Researcher: Which surface does the binder cover? The target is a Bacteroides protein containing a phosphotyrosine protein phosphatase I domain.

Target: MNLLIISNADSCRSRIAQALLSSFGKGMKVYSAGTMPAAEIHPLVLKLIKETDIEPNTQPPHSIREYTNENWDHIIVLSGTADDIRNLFRKEVKHWYHLPFEDLFSTAAPSEAELWDRLIRLKEDIQRKMYELYRDDLREQLLPRCSCGANDFCRCE

Starting binder, 65 residues: NLSDLENGILQQAGWAMEDKIFELKTNLAFGKMSKEEAAESFKEFLKENEEQFKEAMRVLKKALQ

Predicted structure:
């Protein structure tokens, strides 16, 4: 199952979501991208992910244009606008989700201590929403569905 | 080979455990629960779901033989 998580910069929101969602279960390949990717992942975001005992993806932010000619099972948009993005995808996207979160870097920078507190709260919100998505929509799709291969745990009707 | 009902029993037990573990880990991480409270909550969860987990174990043993 291939999932793409889209934010503006691919340096904060989408990286946090990618790390958390990937940690919930096996069988999900979770990619992240930005509509206007930043030059690098924010160092505090990498620190935040490491503190949750998740190995962060350290690849530079990706552009959504790297992923528009691929099939996707799910695309999850974390930015405030989703409609412009749909027209860029040239292959099958089975399901679209719009789960907006605040862009912490779009306004005047707070102190580092305040930024860290905001990042912790943002992570809490993303974690809750990503688990709800996983619990309610994604994990049931990870089960074998009529493979007809007679897996010990799979039967077709 | 397991029936659809038997596979459903394993699946539901696994998902119940997954949801409880996420609840406990989240509450611990955000300071809403002590380690002692989490351990007690988990013991209560196991007691409340004892028959579900016994049934799942029986099904799992069948699948492995």
């Amino acid at each position: 199952m291939n999932l793409l998580i889209i934010s503006n910069a691919d340096s904060c929101r989408s990286r946090i979501a990618q790390a958390l969602l990937s940690s919930f279960g096996k069988g999900m390949k979770v990619y992240s991208a930005g509509t206007m990717p930043a030059a690098e992942i924010h160092p505090l975001v990498l620190k935040l992910i490491k503190e949750t005992d998740i190995e962060p993806n350290t690849q530079p932010p990706h552009s959504i244009r790297e992923y528009t000619n691929e099939n996707w099972d799910h695309i999850i948009v974390l930015s405030g606008t989703a409609d412009d993005i749909r027209n860029l995808f040239r292959k099958e996207v089975k399901h679209w989700y719009h789960l907006p979160f605040e862009d912490l870097f779009s306004t005047a920078a707070p102190s580092e201590a305040e930024l860290w507190d905001r990042l912790i709260r943002l992570k809490e919100d993303i974690q809750r929403k990503m688990y709800e998505l996983y619990r309610d929509d994604l994990r049931e799709q990870l089960l074998p569905r009529c493979s007809c291969g007679a897996n010990d745990f799979c039967r077709c009707e | 080979n397991l029936s659809d009902l038997e596979n459903g029993i394993l699946q539901q037990a696994g998902w119940a455990m997954e949801d409880k573990i996420f609840e406990l880990k989240t509450n611990l991480a955000f300071g809403k629960m002590s380690k002692e409270e989490a351990a007690e909550s988990f013991k209560e969860f196991l007691k409340e779901n004892e028959e579900q987990f016994k049934e799942a174990m029986r099904v799992l043993k069948k699948a492995l033989q």

Modeller: The binder's first helix lies along a largely helical surface, running from the target's Glu124 past Tyr131 and Arg139 to Leu143 in a loop. All structures and binding outcomes here are computed rather than measured. Each mutant is compared with the parent, the best design so far.

Researcher: The binder's Asn7 rests on the target's Phe153, and its Trp15 on Arg139, Glu140 and Leu143. Are N7G and W15D together likely to make it stickier?

Modeller: No, likely far less sticky, with no reliable pose. Aspartate cannot cover the surface tryptophan does, and glycine tends to loosen helices, so either could be responsible.

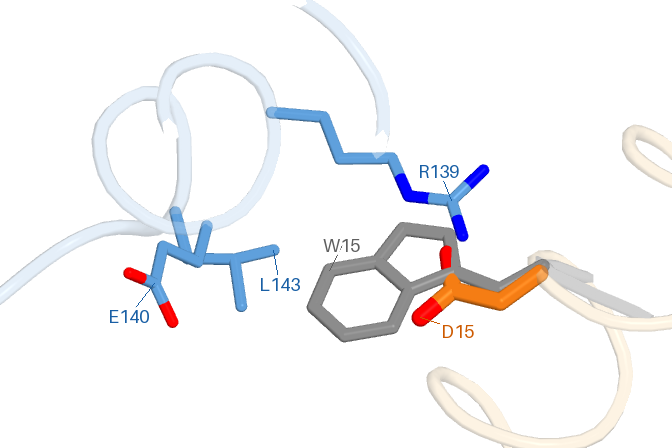
W15D overlaid on the parent's pose, with the old side chain gray, the new one orange and target Arg139, Glu140 and Leu143 blue. Only one of the repeated predictions is pictured each time, with dashes for its possible hydrogen bonds; only those that persist from model to model count as bonds in the text.

Researcher: How would N7D with D19T change engagement? Binder Asn7 touches target Phe153, while Asp19 hydrogen-bonds to Tyr131, lies against Arg135 and forms a salt bridge with Arg139.

Modeller: Predicted engagement weakens greatly, and the binder's placement becomes uncertain. Threonine removes a charge suited to those arginines, though N7D may contribute.

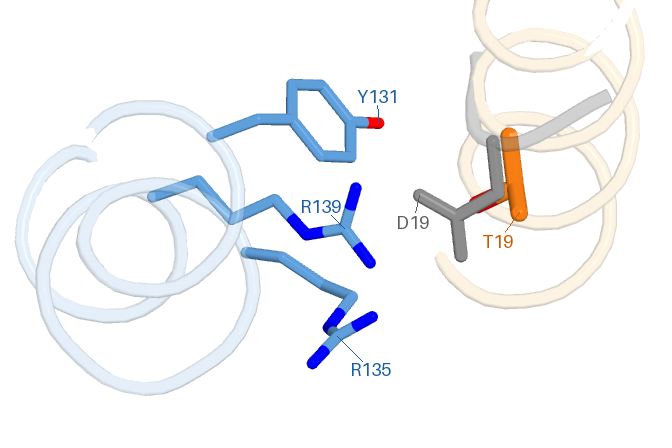
D19T overlaid on the parent's pose, near target Tyr131, Arg135 and Arg139.

Researcher: Binder Glu18 hydrogen-bonds to target Tyr134 and pairs with Arg139, and Phe22 sits against Phe24, Gln127 and Tyr131. How do E18D and F22K affect the bound state?

Modeller: It is predicted to be severely destabilised, without a dependable pose. Aspartate has a shorter reach, and lysine puts charge into an aromatic patch. Both are plausible causes.

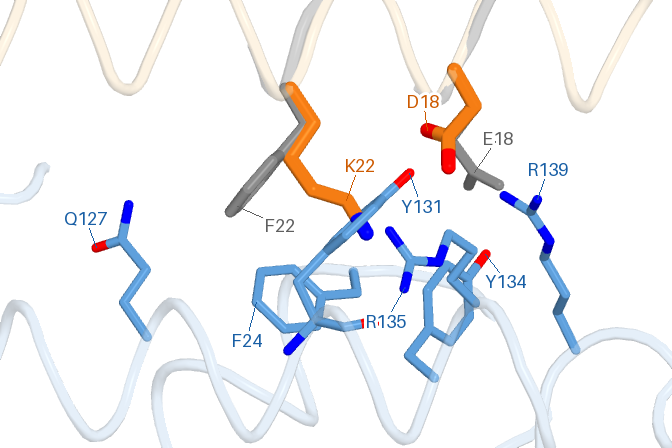
E18D and F22K overlaid on the parent's pose, near target Phe24, Tyr131, Tyr134 and Arg139.

Researcher: Would you expect T26M with F30D to help? Binder Thr26 hydrogen-bonds to target Gln127, and Phe30 leans on Glu124.

Modeller: Yes, they should help, and this mutant becomes the parent. The pose shifts, with Met26 lying across target Glu124, Gln127 and Arg128. Asp30 forms a salt bridge with Arg128, though it is near the like-charged Glu124. The binder's Phe22 now reaches Arg128 too, and its Lys32 comes near that positive charge. The extra packing and ion pair may outweigh the repulsions.

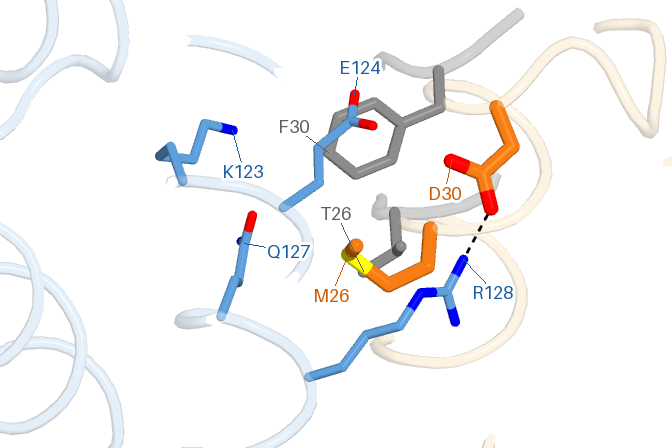
T26M and F30D beside target Glu124, Gln127 and Arg128.

Researcher: What happens with D4N and D30S? Binder Asp4 has no consistent partner, and Asp30 has that bridge to target Arg128.

Modeller: Binding probably stays level, so the parent stands. Asn4 finds no stable partner, and Ser30 only grazes Glu124 and Arg128. The bridge seems dispensable, perhaps because the repulsion from Glu124 disappears with it.

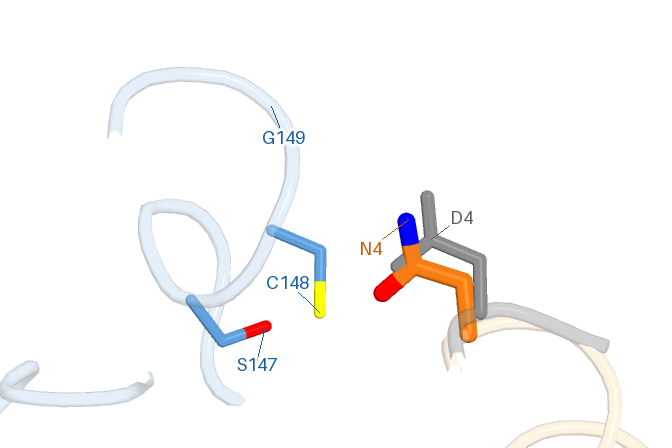
D4N with target Ser147, Cys148 and Gly149.

Researcher: Binder Glu18 and Asp19 both pair with target Arg139 and hydrogen-bond to Tyr131, with Glu18 also bonding to Tyr134. Do E18Y and D19Y raise, lower or preserve binding?

Modeller: They lower predicted binding sharply, leaving no trustworthy pose. Bulky neutral rings probably fit this polar cluster poorly, and neither supplies a negative charge for Arg139.

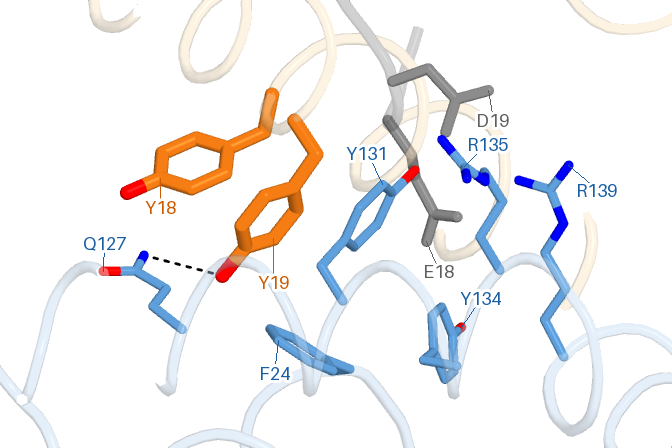
E18Y and D19Y near target Tyr131, Tyr134, Arg135 and Arg139.

Researcher: Are E18R and D30I likely to make the binder stickier? They replace the acids paired with target Arg139 and Arg128, respectively.

Modeller: No, likely much less sticky, and no convincing pose emerges. Since serine is tolerated at 30, I suspect the positive charge introduced near Arg139, but isoleucine's effect is not separated.

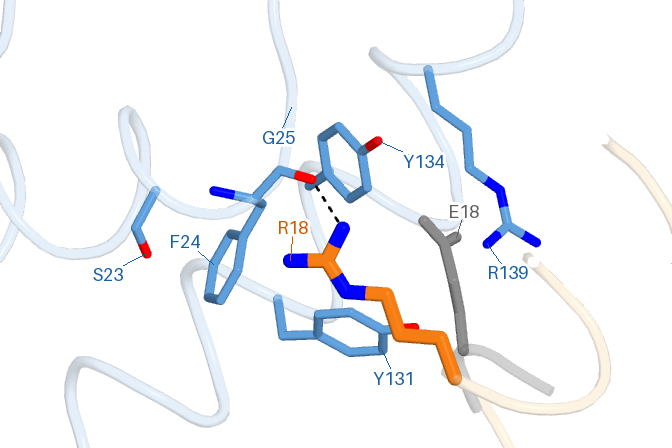
E18R near target Tyr131, Tyr134 and Arg139.

Researcher: How would E18K with F22L change engagement? Binder Glu18 holds the target's tyrosines and Arg139, while Phe22 contacts Phe24, Gln127, Arg128 and Tyr131.

Modeller: Modelled engagement weakens greatly. The binder adopts a different pose, with Lys18 near the target's like-charged Lys26, and Leu22 against Phe24, Tyr131 and Tyr134. Reversing a charge and removing a ring may together undo the original fit.

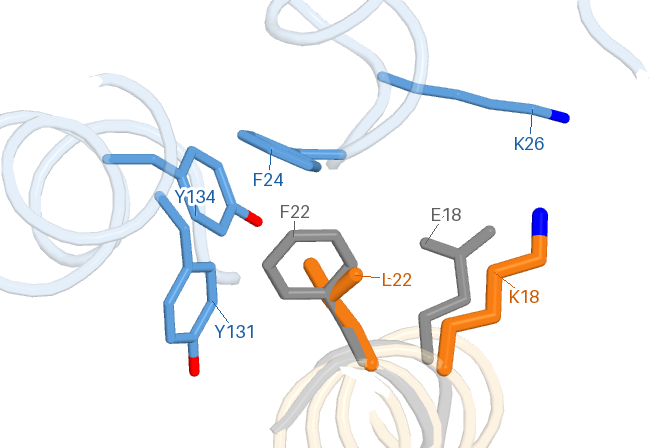
E18K and F22L near target Phe24, Lys26, Tyr131 and Tyr134, with the old binder overlaid on the new pose.

Researcher: Binder Leu5 makes no lasting target contact, and Gln11 touches target Leu143. How would you characterise the impact of L5E and Q11I on the bound state?

Modeller: It is predicted to be stabilised, and this mutant takes over as parent. Ile11 packs against Leu143, plausibly a better hydrophobic match than glutamine. Glu5 has no regular partner, so contacts do not explain any share it has in the gain.

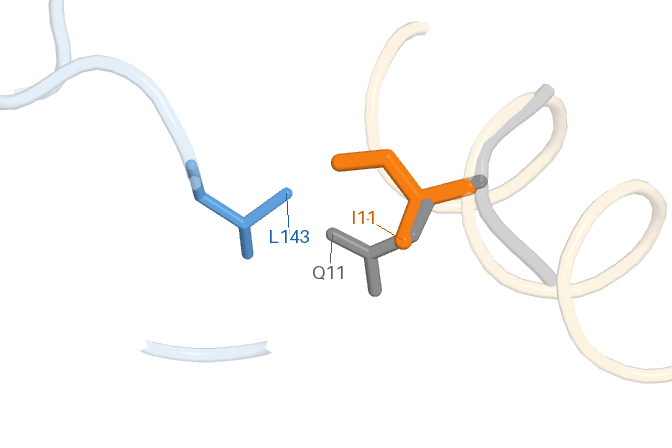
Q11I beside target Leu143.

Researcher: In this parent, binder Asp4 touches target Arg155, and Glu18 retains its bonds to Tyr131, Tyr134 and Arg139. Would you expect D4N with E18Q to help?

Modeller: No, predicted engagement seems unaffected, and the parent stays. Asn4 loses Arg155. Gln18 gives up the salt bridge but hydrogen-bonds to the backbone of target Phe24 and packs against Tyr131. A polar side chain of glutamate's length can apparently compensate for the missing charge.

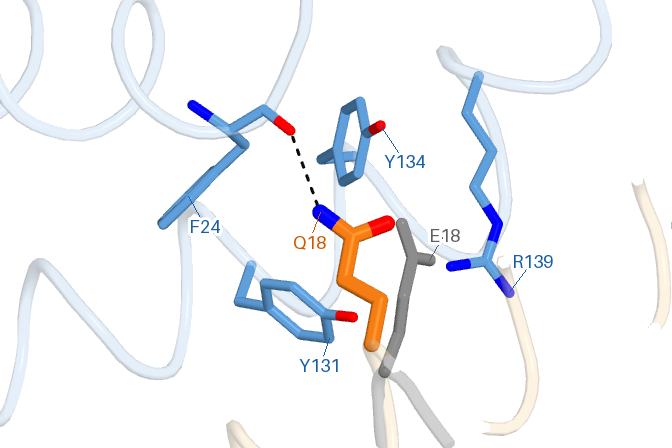
E18Q among target Phe24, Tyr131, Tyr134 and Arg139.

Researcher: What happens with E18M and M26T? Binder Glu18 sits in that polar network, and Met26 spans target Glu124, Gln127 and Arg128.

Modeller: Binding probably deteriorates badly. The pose shifts, Met18 merely packs against Tyr131, Thr26 just brushes Arg128, and binder Asp4 leaves Arg155. Lost hydrogen bonds at 18 and lost reach at 26 could both matter.

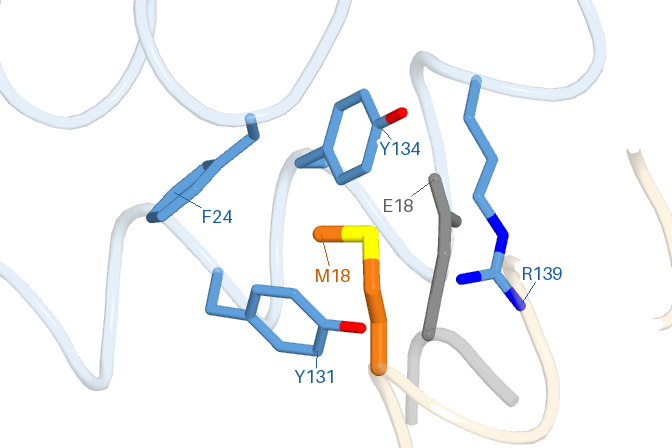
E18M among target Phe24, Tyr131, Tyr134 and Arg139.

Researcher: Starting from those same Glu18 and Met26 contacts, do E18Q and M26Q raise, lower or preserve binding?

Modeller: They lower it in the prediction. Gln18 again finds the target's Phe24 backbone and Tyr131, but Gln26 only skims Glu124, Gln127 and Arg128. Binder Phe22 loses Arg128, and Asp4 loses Arg155. Because E18Q is tolerated alongside D4N, the likelier cause is losing methionine's nonpolar packing.

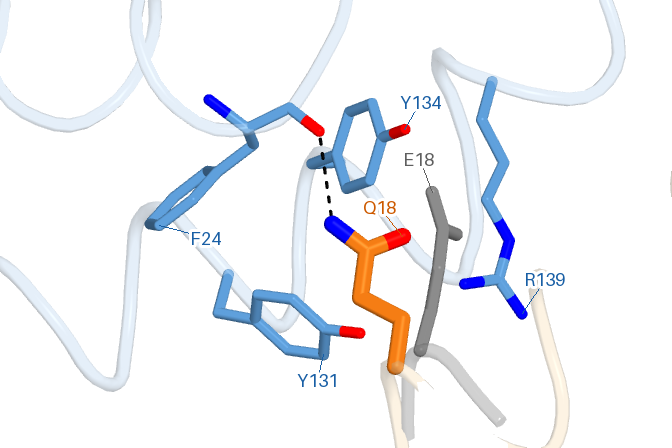
E18Q, from the mutant also carrying M26Q, near target Phe24, Tyr131, Tyr134 and Arg139.

Researcher: Binder Phe22 and Met26 jointly cover target Phe24, Glu124, Gln127, Arg128 and Tyr131. Are F22V and M26K likely to make it stickier?

Modeller: No, likely far less sticky, with no well-defined pose. Valine is small for that patch, and lysine could be repelled by Arg128.

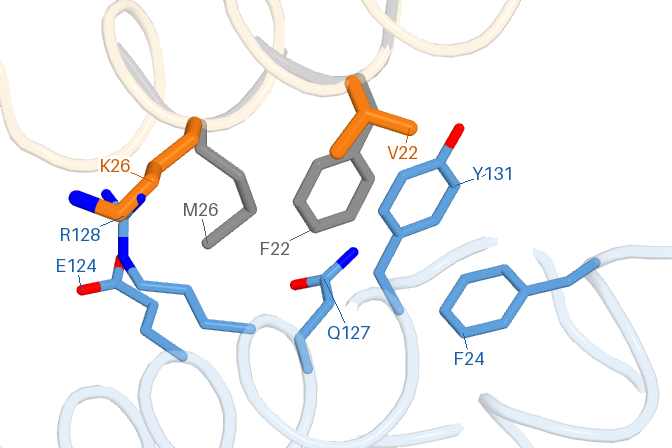
F22V and M26K overlaid on the parent's pose, near target Phe24, Glu124, Gln127, Arg128 and Tyr131.

Researcher: How would N1S with D4N change engagement? Binder Asn1 has no fixed partner, and Asp4 touches target Arg155.

Modeller: Predicted engagement is essentially unchanged, so the parent remains. Neither new residue holds a contact, while binder Glu18 gains packing against Tyr131. This tip of the binder seems to contribute little.

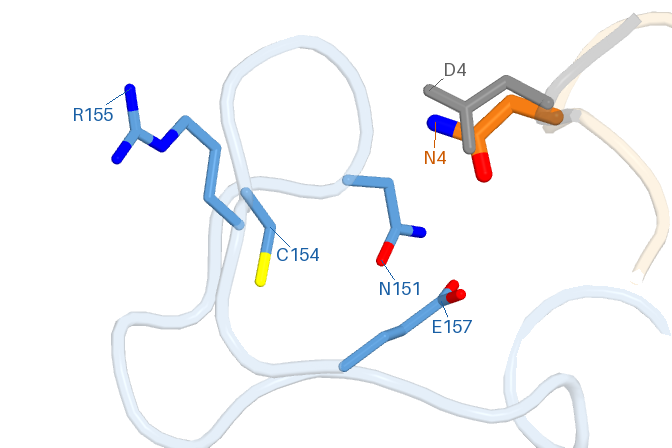
D4N near target Cys154 and Arg155.

Researcher: Binder Phe22 occupies the patch around target Phe24 and Tyr131, while Ala29 scarcely reaches Glu124. What do F22L and A29L do to the bound state?

Modeller: It is predicted to be heavily destabilised, and no pose is credible. Both mutants with Leu22 fare poorly, suggesting the ring matters, although a larger residue at 29 might also crowd the interface.

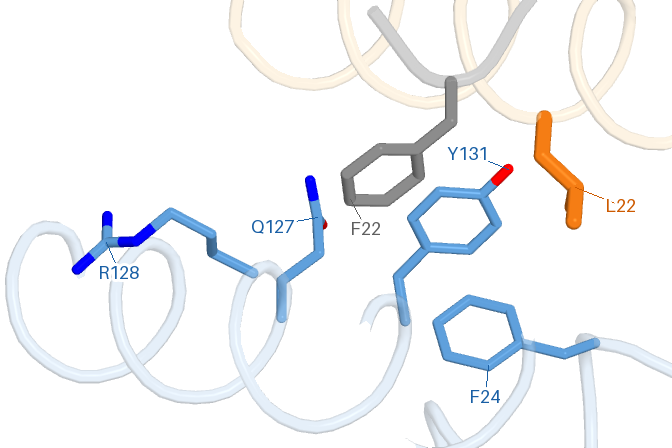
F22L near target Phe24, Gln127, Arg128 and Tyr131.

Researcher: Would you expect D4N with Q12K to help? Binder Asp4 rests on target Arg155, and Gln12 has no sustained contact.

Modeller: No, modelled engagement seems unaffected, and the parent is kept. Asn4 grazes target Cys154, and Lys12 finds no steady partner. Binder Glu5 now forms a salt bridge with Arg155, perhaps standing in for Asp4.

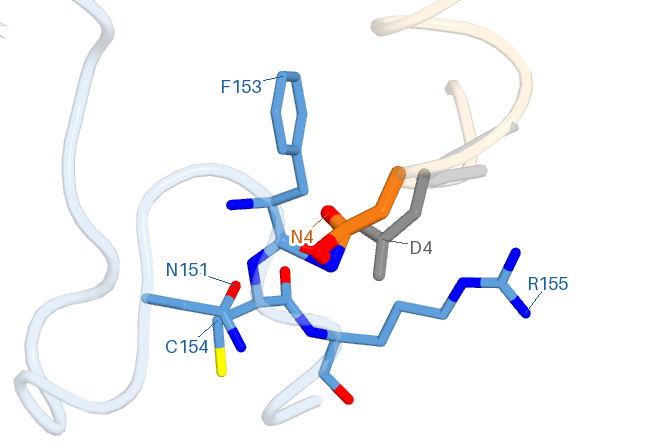
D4N near target Phe153, Cys154 and Arg155.

Researcher: What happens with F22Y and D30Y? Binder Phe22 contacts target Phe24, Gln127, Arg128 and Tyr131, and Asp30 pairs with Arg128.

Modeller: Binding probably stays level, leaving the parent in place. Tyr22 keeps that packing, except with Arg128, and hydrogen-bonds to Gln127. Tyr30 lies against target Ile120 and Glu124 and hydrogen-bonds to Lys123 and Gln127. However, binder Met26 loses Glu124, and Glu18 and Asp19 lose their backbone hydrogen bonds with Tyr131. Gains and losses may cancel.

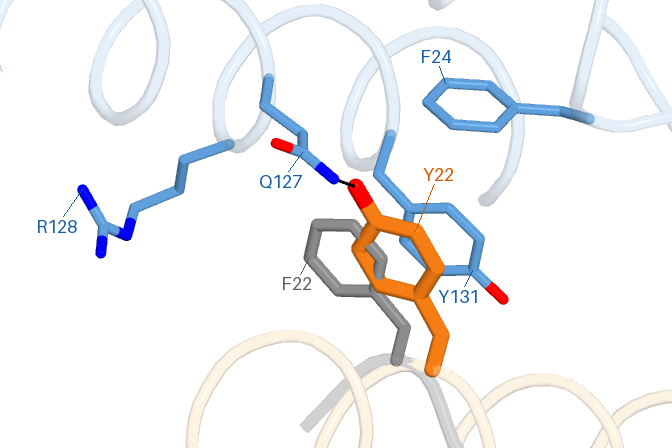
F22Y among target Phe24, Gln127, Arg128 and Tyr131.

Researcher: Which design is best overall?

Modeller: The one carrying L5E, Q11I, T26M and F30D. It has a confidently modelled interface and is predicted to bind far better than the start.

Final binder: NLSDEENGILIQAGWAMEDKIFELKMNLADGKMSKEEAAESFKEFLKENEEQFKEAMRVLKKALQ

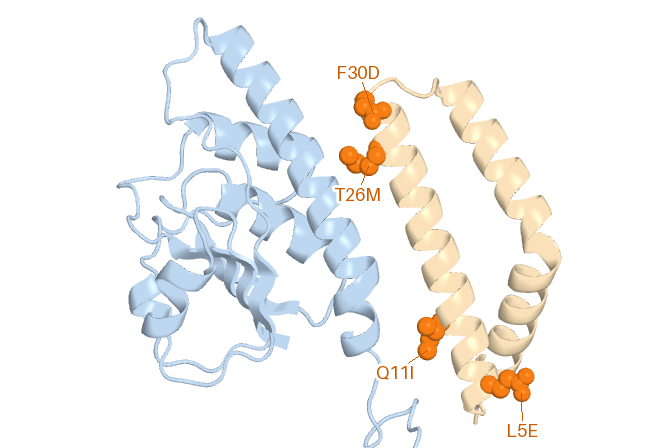
The final complex, with the target pale blue, the binder pale orange and side chains differing from the start as orange spheres.

Researcher: What does this target want from a binder?

Modeller: Replacements come in pairs, so individual preferences are inferences. The predictions favor an aromatic ring at binder position 22 against target Phe24 and Tyr131, and methionine at 26 across Glu124, Gln127 and Arg128. They favor glutamate or glutamine at 18 and aspartate at 19, around the target's tyrosines and Arg139, with Trp15 and Ile11 covering Leu143. Position 30 accepts aspartate, serine or tyrosine, and the binder's N-terminal tip is forgiving.

The predictions argue against positive charge at 18, 22 or 26, smaller nonaromatic residues at 22, threonine or glutamine at 26, and giving up Trp15 or Asp19.